The target is a HicA family toxin of a type II toxin-antitoxin system, from the Terrabacteria group.

Target sequence: MSRLPTVTPRQVIAALEKAGFIVDHQTGSHVVLWSKSDDQRVVVPWHNRDLGRGLTLRIIKSAGLTRDEFMKLLK

Starting binder sequence: MSEREEALEDAYEVGRDQAERSPDDRAAAEGFLELVKQDFRGDPEIVRAAERLYRENTGGRYTRENVLRYVERAHRELLRRLQ

Co-folded model of the target and the binder:
């Protein structure tokens, strides 16, 4: 459970990009990403602080990633 | 607390923080709605309720007070529906 570090929105977006997501657009408070291979849309809130671990886990689940897959992409 | 209640609480925490601190009140309101829709995309009733609450509580008017009220009211009402 506590294996997932706290991460910033920038770190999550970068990991999603490595997983094949492409930034579709950005609003003033959120970045929307899309994966054509999985036909999947993921929203990442944008602010200048770390995301909570619970929220991070829900975002990566929405992206179709396991915790372990996500952690490999954070390197 | 249930997995769905945890999802709502996580979205609310971000939405409250953005509503309090963001210089862009409209983006804060839209962002909260989008997170709820993402977490509950498999439940059309919750999504429709979230969208209705957005329209009813913002009405096209985006002030910090207005958006804070929206986020707080939506949290309370959606939590009730999950129970």
């Amino acid at each position: 459970m506590s294996r997932l570090p706290t991460v910033t929105p920038r770190q999550v977006i970068a990991a999603l990009e490595k997983a094949g997501f492409i930034v579709d657009h950005q609003t003033g408070s959120h970045v929307v990403l899309w994966s054509k291979s999985d036909d999947q849309r993921v929203v990442v809130p944008w602010h200048n602080r770390d995301l909570g671990r619970g929220l991070t886990l829900r975002i990566i689940k929405s992206a179709g990633l396991t915790r372990d897959e996500f952690m490999k992409l954070l390197k | 607390m249930s997995e769905r209640e945890e999802a709502l609480e996580d979205a609310y925490e971000v939405g409250r923080d953005q509503a309090e601190r963001s210089p862009d009140d409209r983006a804060a309101a839209e962002g909260f709605l989008e997170l709820v829709k993402q977490d509950f995309r498999g439940d059309p009733e919750i999504v429709r309720a979230a969208e209705r609450l957005y329209r009813e509580n913002t009405g096209g008017r985006y002030t910090r007070e207005n958006v804070l009220r929206y986020v707080e009211r939506a949290h309370r009402e959606l939590l009730r529906r999950l129970q």

Every structure here, and every rise, fall or lack of change in binding, is computed rather than measured.

What does the swap A27D do in the binder's second helix?

Result: Computed binding goes up. Alanine rests against target G28 and hydrogen-bonds through its backbone to target S29. Aspartate keeps both contacts and adds hydrogen bonds to target T27 and S29 and to the backbone of target G28 and S29. Its short carboxylate appears well matched to this loop's hydroxyl and NH groups. Binder D17 also gains a hydrogen bond to target H47. This variant becomes the parent sequence, the one on which further swaps are made.

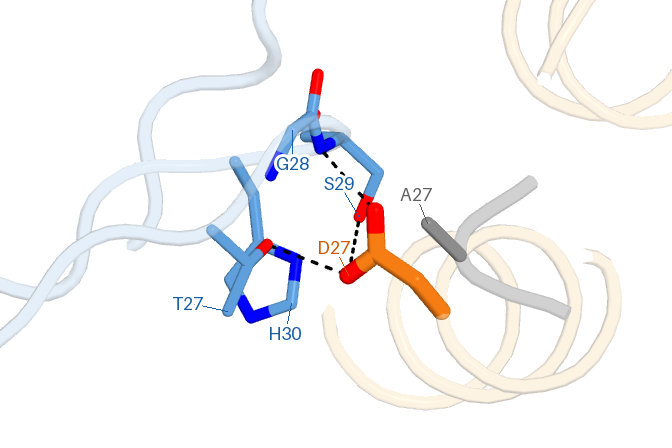
A27D beside target T27, G28, S29 and H30, with the old side chain gray, the new one orange and target residues blue. These views use one predicted model apiece and draw its polar contacts as dashes; the discussion ignores those that don't recur across predictions.

How does E6N fare in the first helix?

Result: It ranks far worse than the parent sequence and is dropped. Glutamate forms a salt bridge with target R58, which the shorter, neutral asparagine cannot do. That may explain the fall, though the variant has no reliable modelled pose.

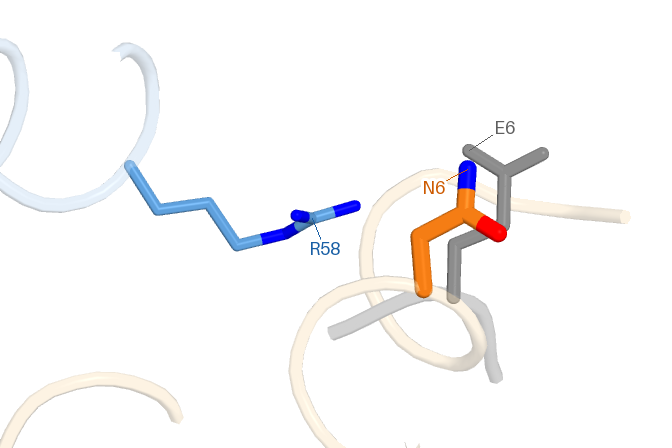
E6N laid onto the parent pose, with target R58.

What happens with D10G+E30V, one swap in each of those helices?

Result: Computed binding goes down steeply, so the parent sequence stays. Binder D10 pairs with target R58, while binder E30 has no steady partner on the target. Glycine removes that charge and tends to loosen helices, but the new complex is uncertain and neither swap can be blamed alone.

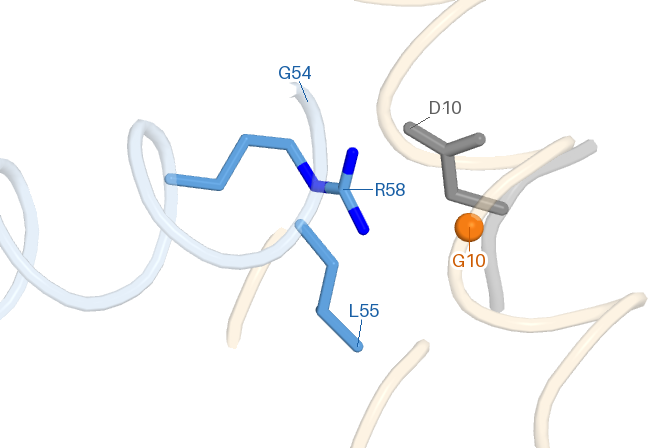
D10G with target G54, L55 and R58.

What comes of reversing a charge in the first helix with E13K?

Result: The ranking is about level, and the swap is not kept. Neither side chain holds a steady contact with the target, which probably explains the tolerance. The bond from binder D17 to target H47 disappears, suggesting that it matters little.

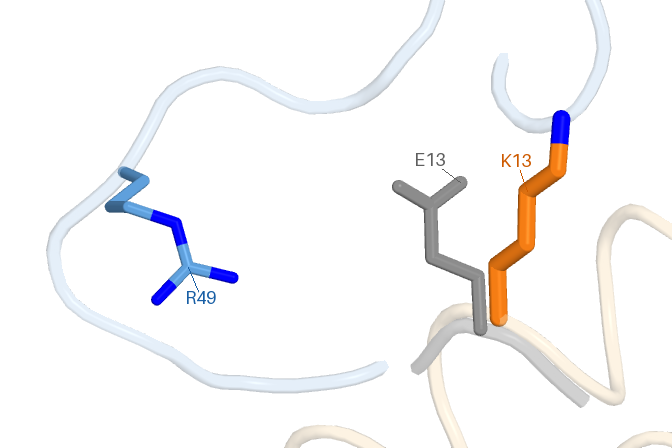
E13K with target R49.

How does D27E+G31F compare with the parent sequence?

Result: The pair ranks far worse and is set aside. In the second helix, binder D27 bonds to the target loop around S29, and binder G31 just grazes target S29 and H30. A longer acid could misalign those bonds, and a phenyl ring could crowd the loop. Without a dependable pose, this step cannot separate the two ideas.

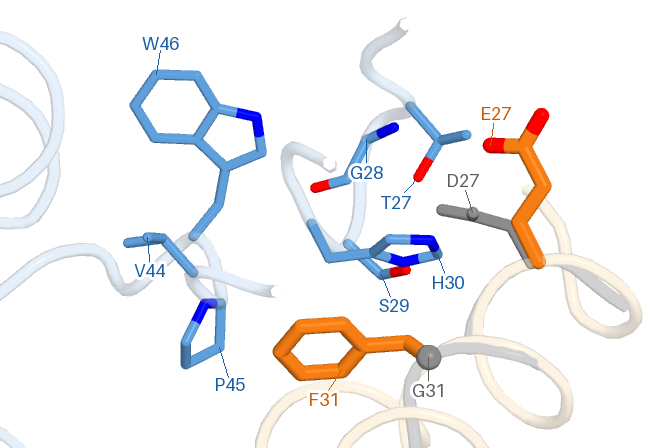
D27E+G31F laid onto the parent pose, with target T27 to H30 and V44 to W46.

What does Q38T do in the second helix?

Result: Computed binding goes down sharply, and Q38 stays. Glutamine lies against target V42, V43 and S62 and hydrogen-bonds to the backbone of target V43. Threonine is probably too short to reach that strand, although the variant cannot be placed with confidence.

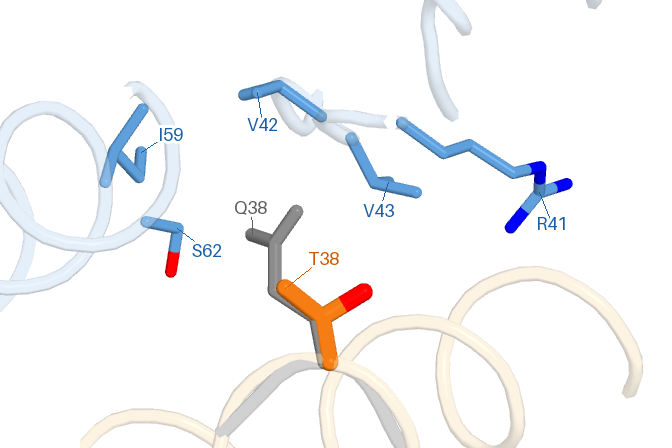
Q38T laid onto the parent pose, with target R41, V42, V43, I59 and S62.

Where does A7V, in the first helix, rank?

Result: Far worse than the parent sequence, which is retained. Both alanine and valine sit against target R58. The salt bridge from binder E3 to target K61 is lost, as is the bond from binder D17 to target H47. These changes do not readily explain so large a fall; valine's branching may suit a close helical contact poorly.

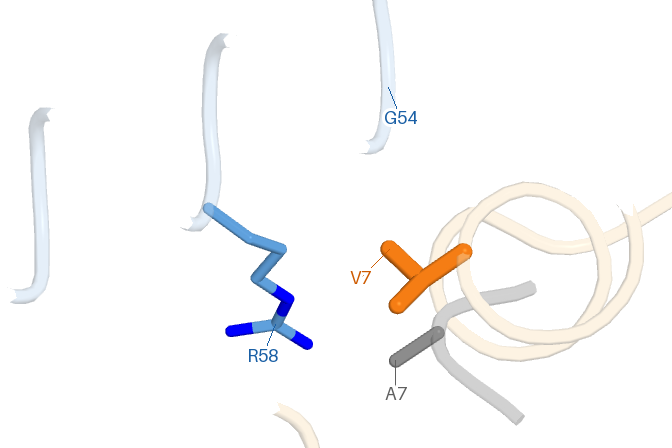
A7V with target G54 and R58.

What follows from adding a methyl group with G31A?

Result: Computed binding goes down a long way, so glycine stays. Both residues only brush target S29 and H30. Elsewhere, binder D27 loses its bond to target T27, and binder E3 and D17 lose their links to target K61 and H47. Even a methyl group may shift how the second helix sits against the target.

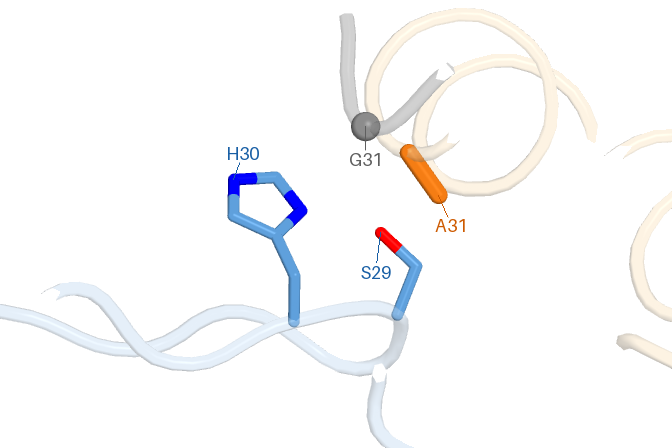
G31A with target S29 and H30.

How do two swaps in the first helix, D10E+Q18S, turn out?

Result: They rank worse and are not carried forward. Binder E10 keeps the salt bridge to target R58, meets target G54 and bonds to the backbone of target L55. Binder S18 hardly reaches target S29, giving up glutamine's bonds to the backbone of target S29 and W46. Binder D39 gains a salt bridge to target R58, while the links to target K61 and H47 go. Shortening Q18 is a plausible cause, but this step does not isolate it.

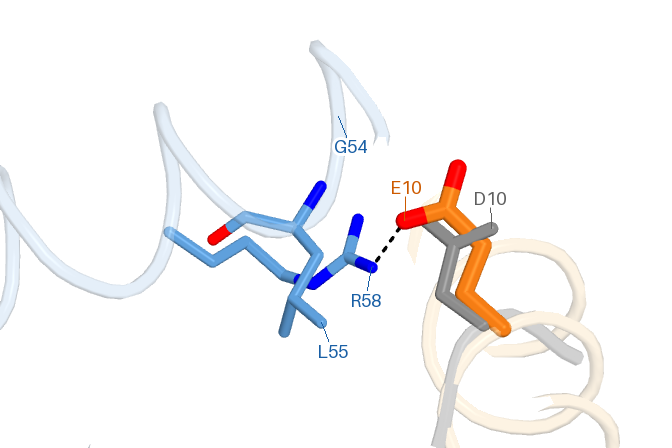
D10E with target G54, L55 and R58.

What about D10N on its own?

Result: Computed binding goes down heavily, leaving the parent sequence in place. Aspartate's salt bridge with target R58 gives way to faint contact with target G54, L55 and R58, and binder D17 lets go of target H47. Since asparagine is nearly the same size, negative charge seems to matter beside this target helix.

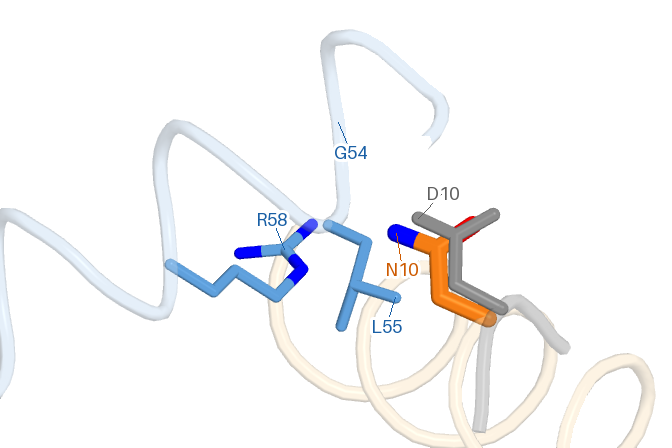
D10N with target G54, L55 and R58.

What is the effect of turning an amide into an acid with Q18E?

Result: The variant ranks far worse and is discarded. Binder Q18 touches target S29 and hydrogen-bonds to the backbone of target S29 and W46. Glutamate has similar reach but lacks the amide's hydrogen-bond donor, which this site may need. No trustworthy pose is available to check that.

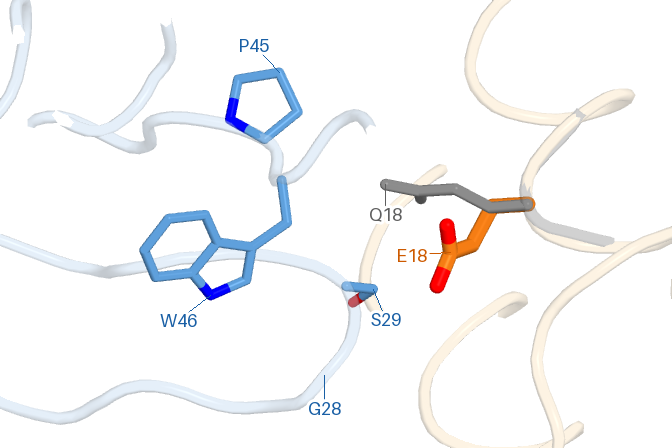
Q18E laid onto the parent pose, with target G28, S29, P45 and W46.

How does the second helix take L35P?

Result: Computed binding goes down greatly, and leucine is kept. Binder L35 makes nonpolar contact with target P45 and L55. Proline offers less reach and lacks the backbone NH a helix relies on, so it may disturb both contact and fold. Its placement is unresolved.

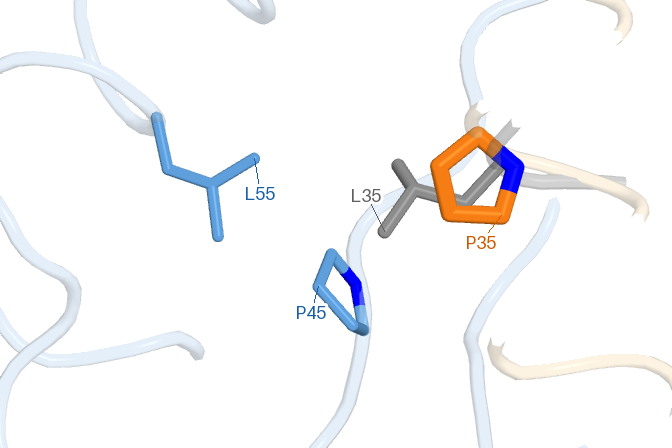
L35P laid onto the parent pose, with target P45 and L55.

What does D27Q change?

Result: It ranks far worse, so D27 remains. Glutamine touches target T27 and keeps backbone-mediated bonds with target G28 and S29, but loses the bonds to the loop's hydroxyl groups. Binder Q38 also parts from target V42, and binder D17 from target H47. The loop apparently prefers a short acid to a longer amide.

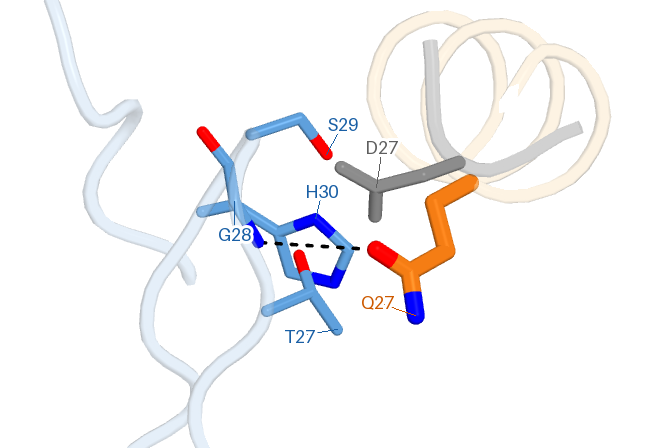
D27Q with target T27, G28, S29 and H30.

What happens when the starting alanine returns alongside a binder loop swap, in D27A+R41P?

Result: Computed binding goes down by a wide margin, and neither swap is kept. Alanine only skims target T27 to H30, without aspartate's hydrogen bonds. Binder R41 bonds to the backbone of target R41 and S62, whereas proline makes no lasting contact. The salt bridge to target K61 also goes. Either swap, or both, could be responsible.

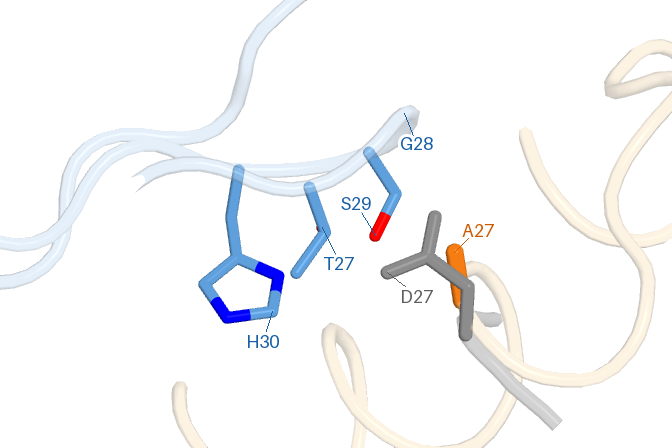
D27A with target T27, G28, S29 and H30.

How does E34Q fare in the second helix?

Result: Computed binding is essentially unchanged, and the parent sequence stands. Glutamine still leans on target V43 but loses the salt bridge to target R41, and binder E3 loses its own to target K61. Neither charge pair appears essential.

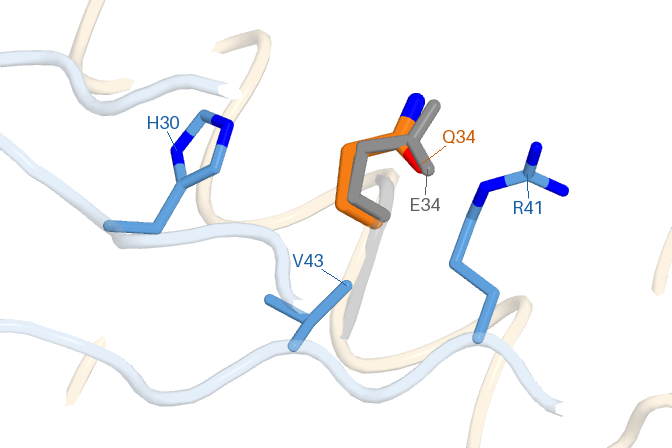
E34Q with target H30, R41 and V43.

What does A28L do in the same helix?

Result: This step ranks far worse and is left behind. Binder A28 makes only glancing contact with target S29. Leucine may be too bulky so near the loop held by binder D27, but the prediction settles on no clear arrangement.

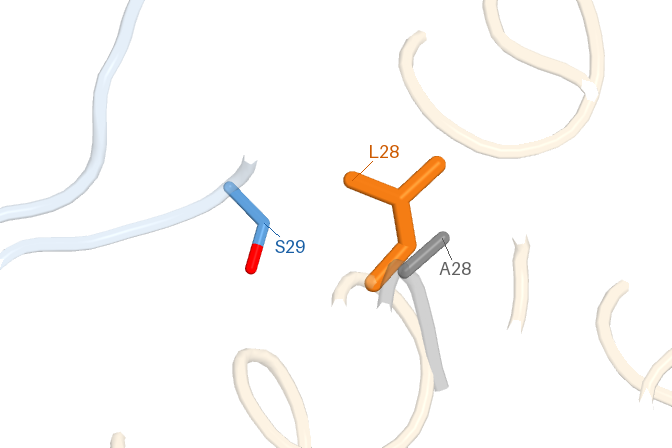
A28L laid onto the parent pose, with target S29.

What comes of G31E?

Result: Computed binding goes down drastically, and G31 is retained. Glycine lightly touches target S29 and H30, while the glutamate variant has no convincing pose. Together with the alanine variant and the pair containing phenylalanine, this suggests there is little room for a side chain here.

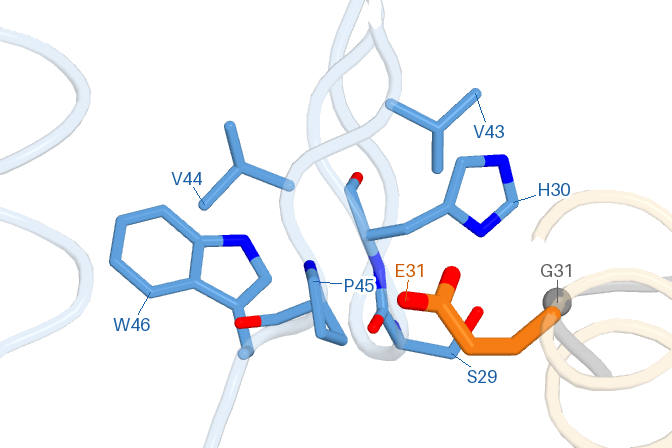
G31E laid onto the parent pose, with target S29, H30 and V43 to W46.

How does D39A turn out in the second helix?

Result: It ranks far better and becomes the parent sequence. Aspartate scarcely meets target R58, whereas alanine nestles against it and hydrogen-bonds to it through the backbone. Binder D10 trades its salt bridge with target R58 for contact with target G52 and a bond to the backbone of target R53. Binder E6 reaches target G54, and the links to target K61 and H47 are lost. A small neutral side chain may let the arginine settle differently, freeing D10 for the start of the target helix.

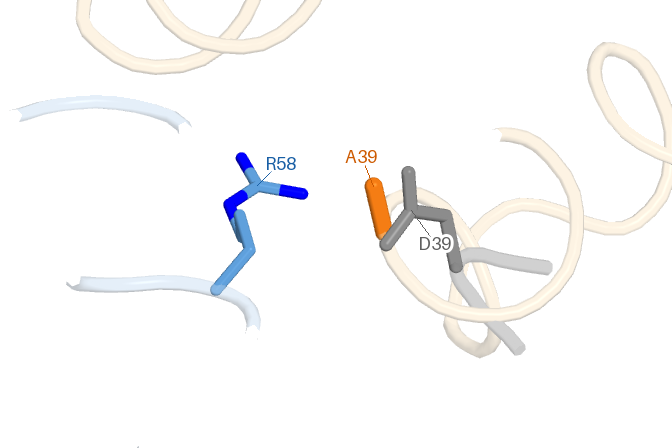
D39A with target R58.

What does R4A+A11I do in the first helix?

Result: Computed binding goes up, and both swaps are kept. Binder position 4 only grazes target R58 before and after. At binder position 11, isoleucine presses against target L55, which alanine hardly reaches. Binder E3 gains a salt bridge to target R58 and binder A7 meets target G54, while binder L35 loses contact with target L55. Fuller nonpolar packing and less positive charge near target R58 are both plausible reasons, and this step cannot divide the credit.

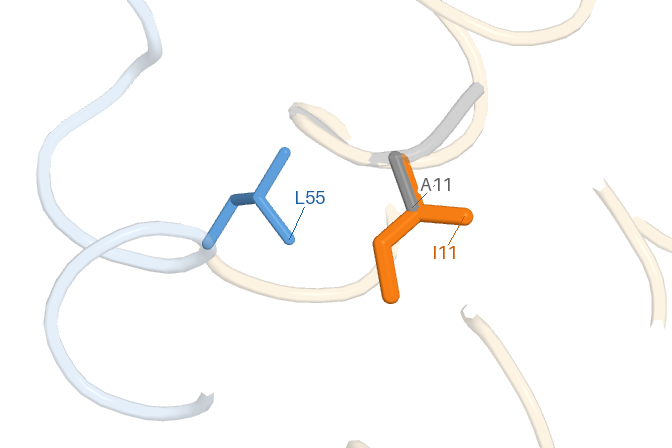
A11I with target L55.

Which design ranks best overall?

The one carrying R4A+A11I+A27D+D39A, which ranks far better than the start and has a confidently predicted interface.

Final sequence: MSEAEEALEDIYEVGRDQAERSPDDRDAAEGFLELVKQAFRGDPEIVRAAERLYRENTGGRYTRENVLRYVERAHRELLRRLQ

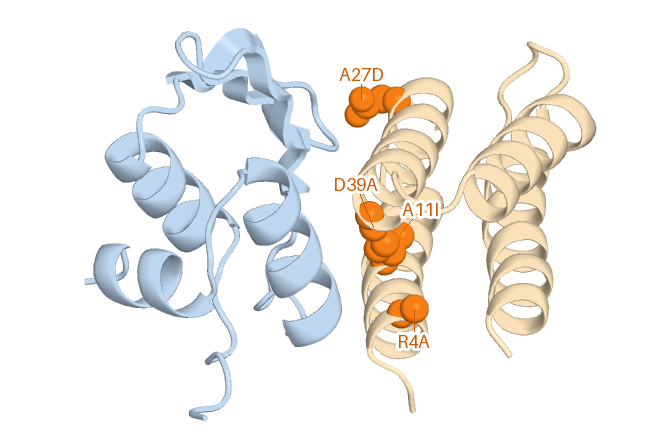
The whole final complex, with the target pale blue, the binder pale orange and side chains that differ from the start as orange spheres.

What does this target want from a binder?

The predictions favor polar side chains that fit the target's exposed backbone. On the binder, these are aspartate at 27 for the target loop from T27 to S29, glutamine at 18 for target S29 and W46, and glutamine at 38 for the strand at target V43. They also favor acids at binder positions 6 and 10, beside the helix bearing target R58, although in the final design the salt bridge to that arginine comes from binder E3.

Where the chains come close, small binder residues rank best: alanine at 7, 28 and 39, and glycine at 31. Larger nonpolar ones suit binder position 35, against target P45, and possibly 11, against target L55. The charges at binder positions 13 and 34 seem less important.

The predictions argue against adding bulk at binder positions 7, 28 or 31, neutralizing the acids at 6, 10 or 27, replacing the glutamines at 18 or 38, and putting proline within the second helix.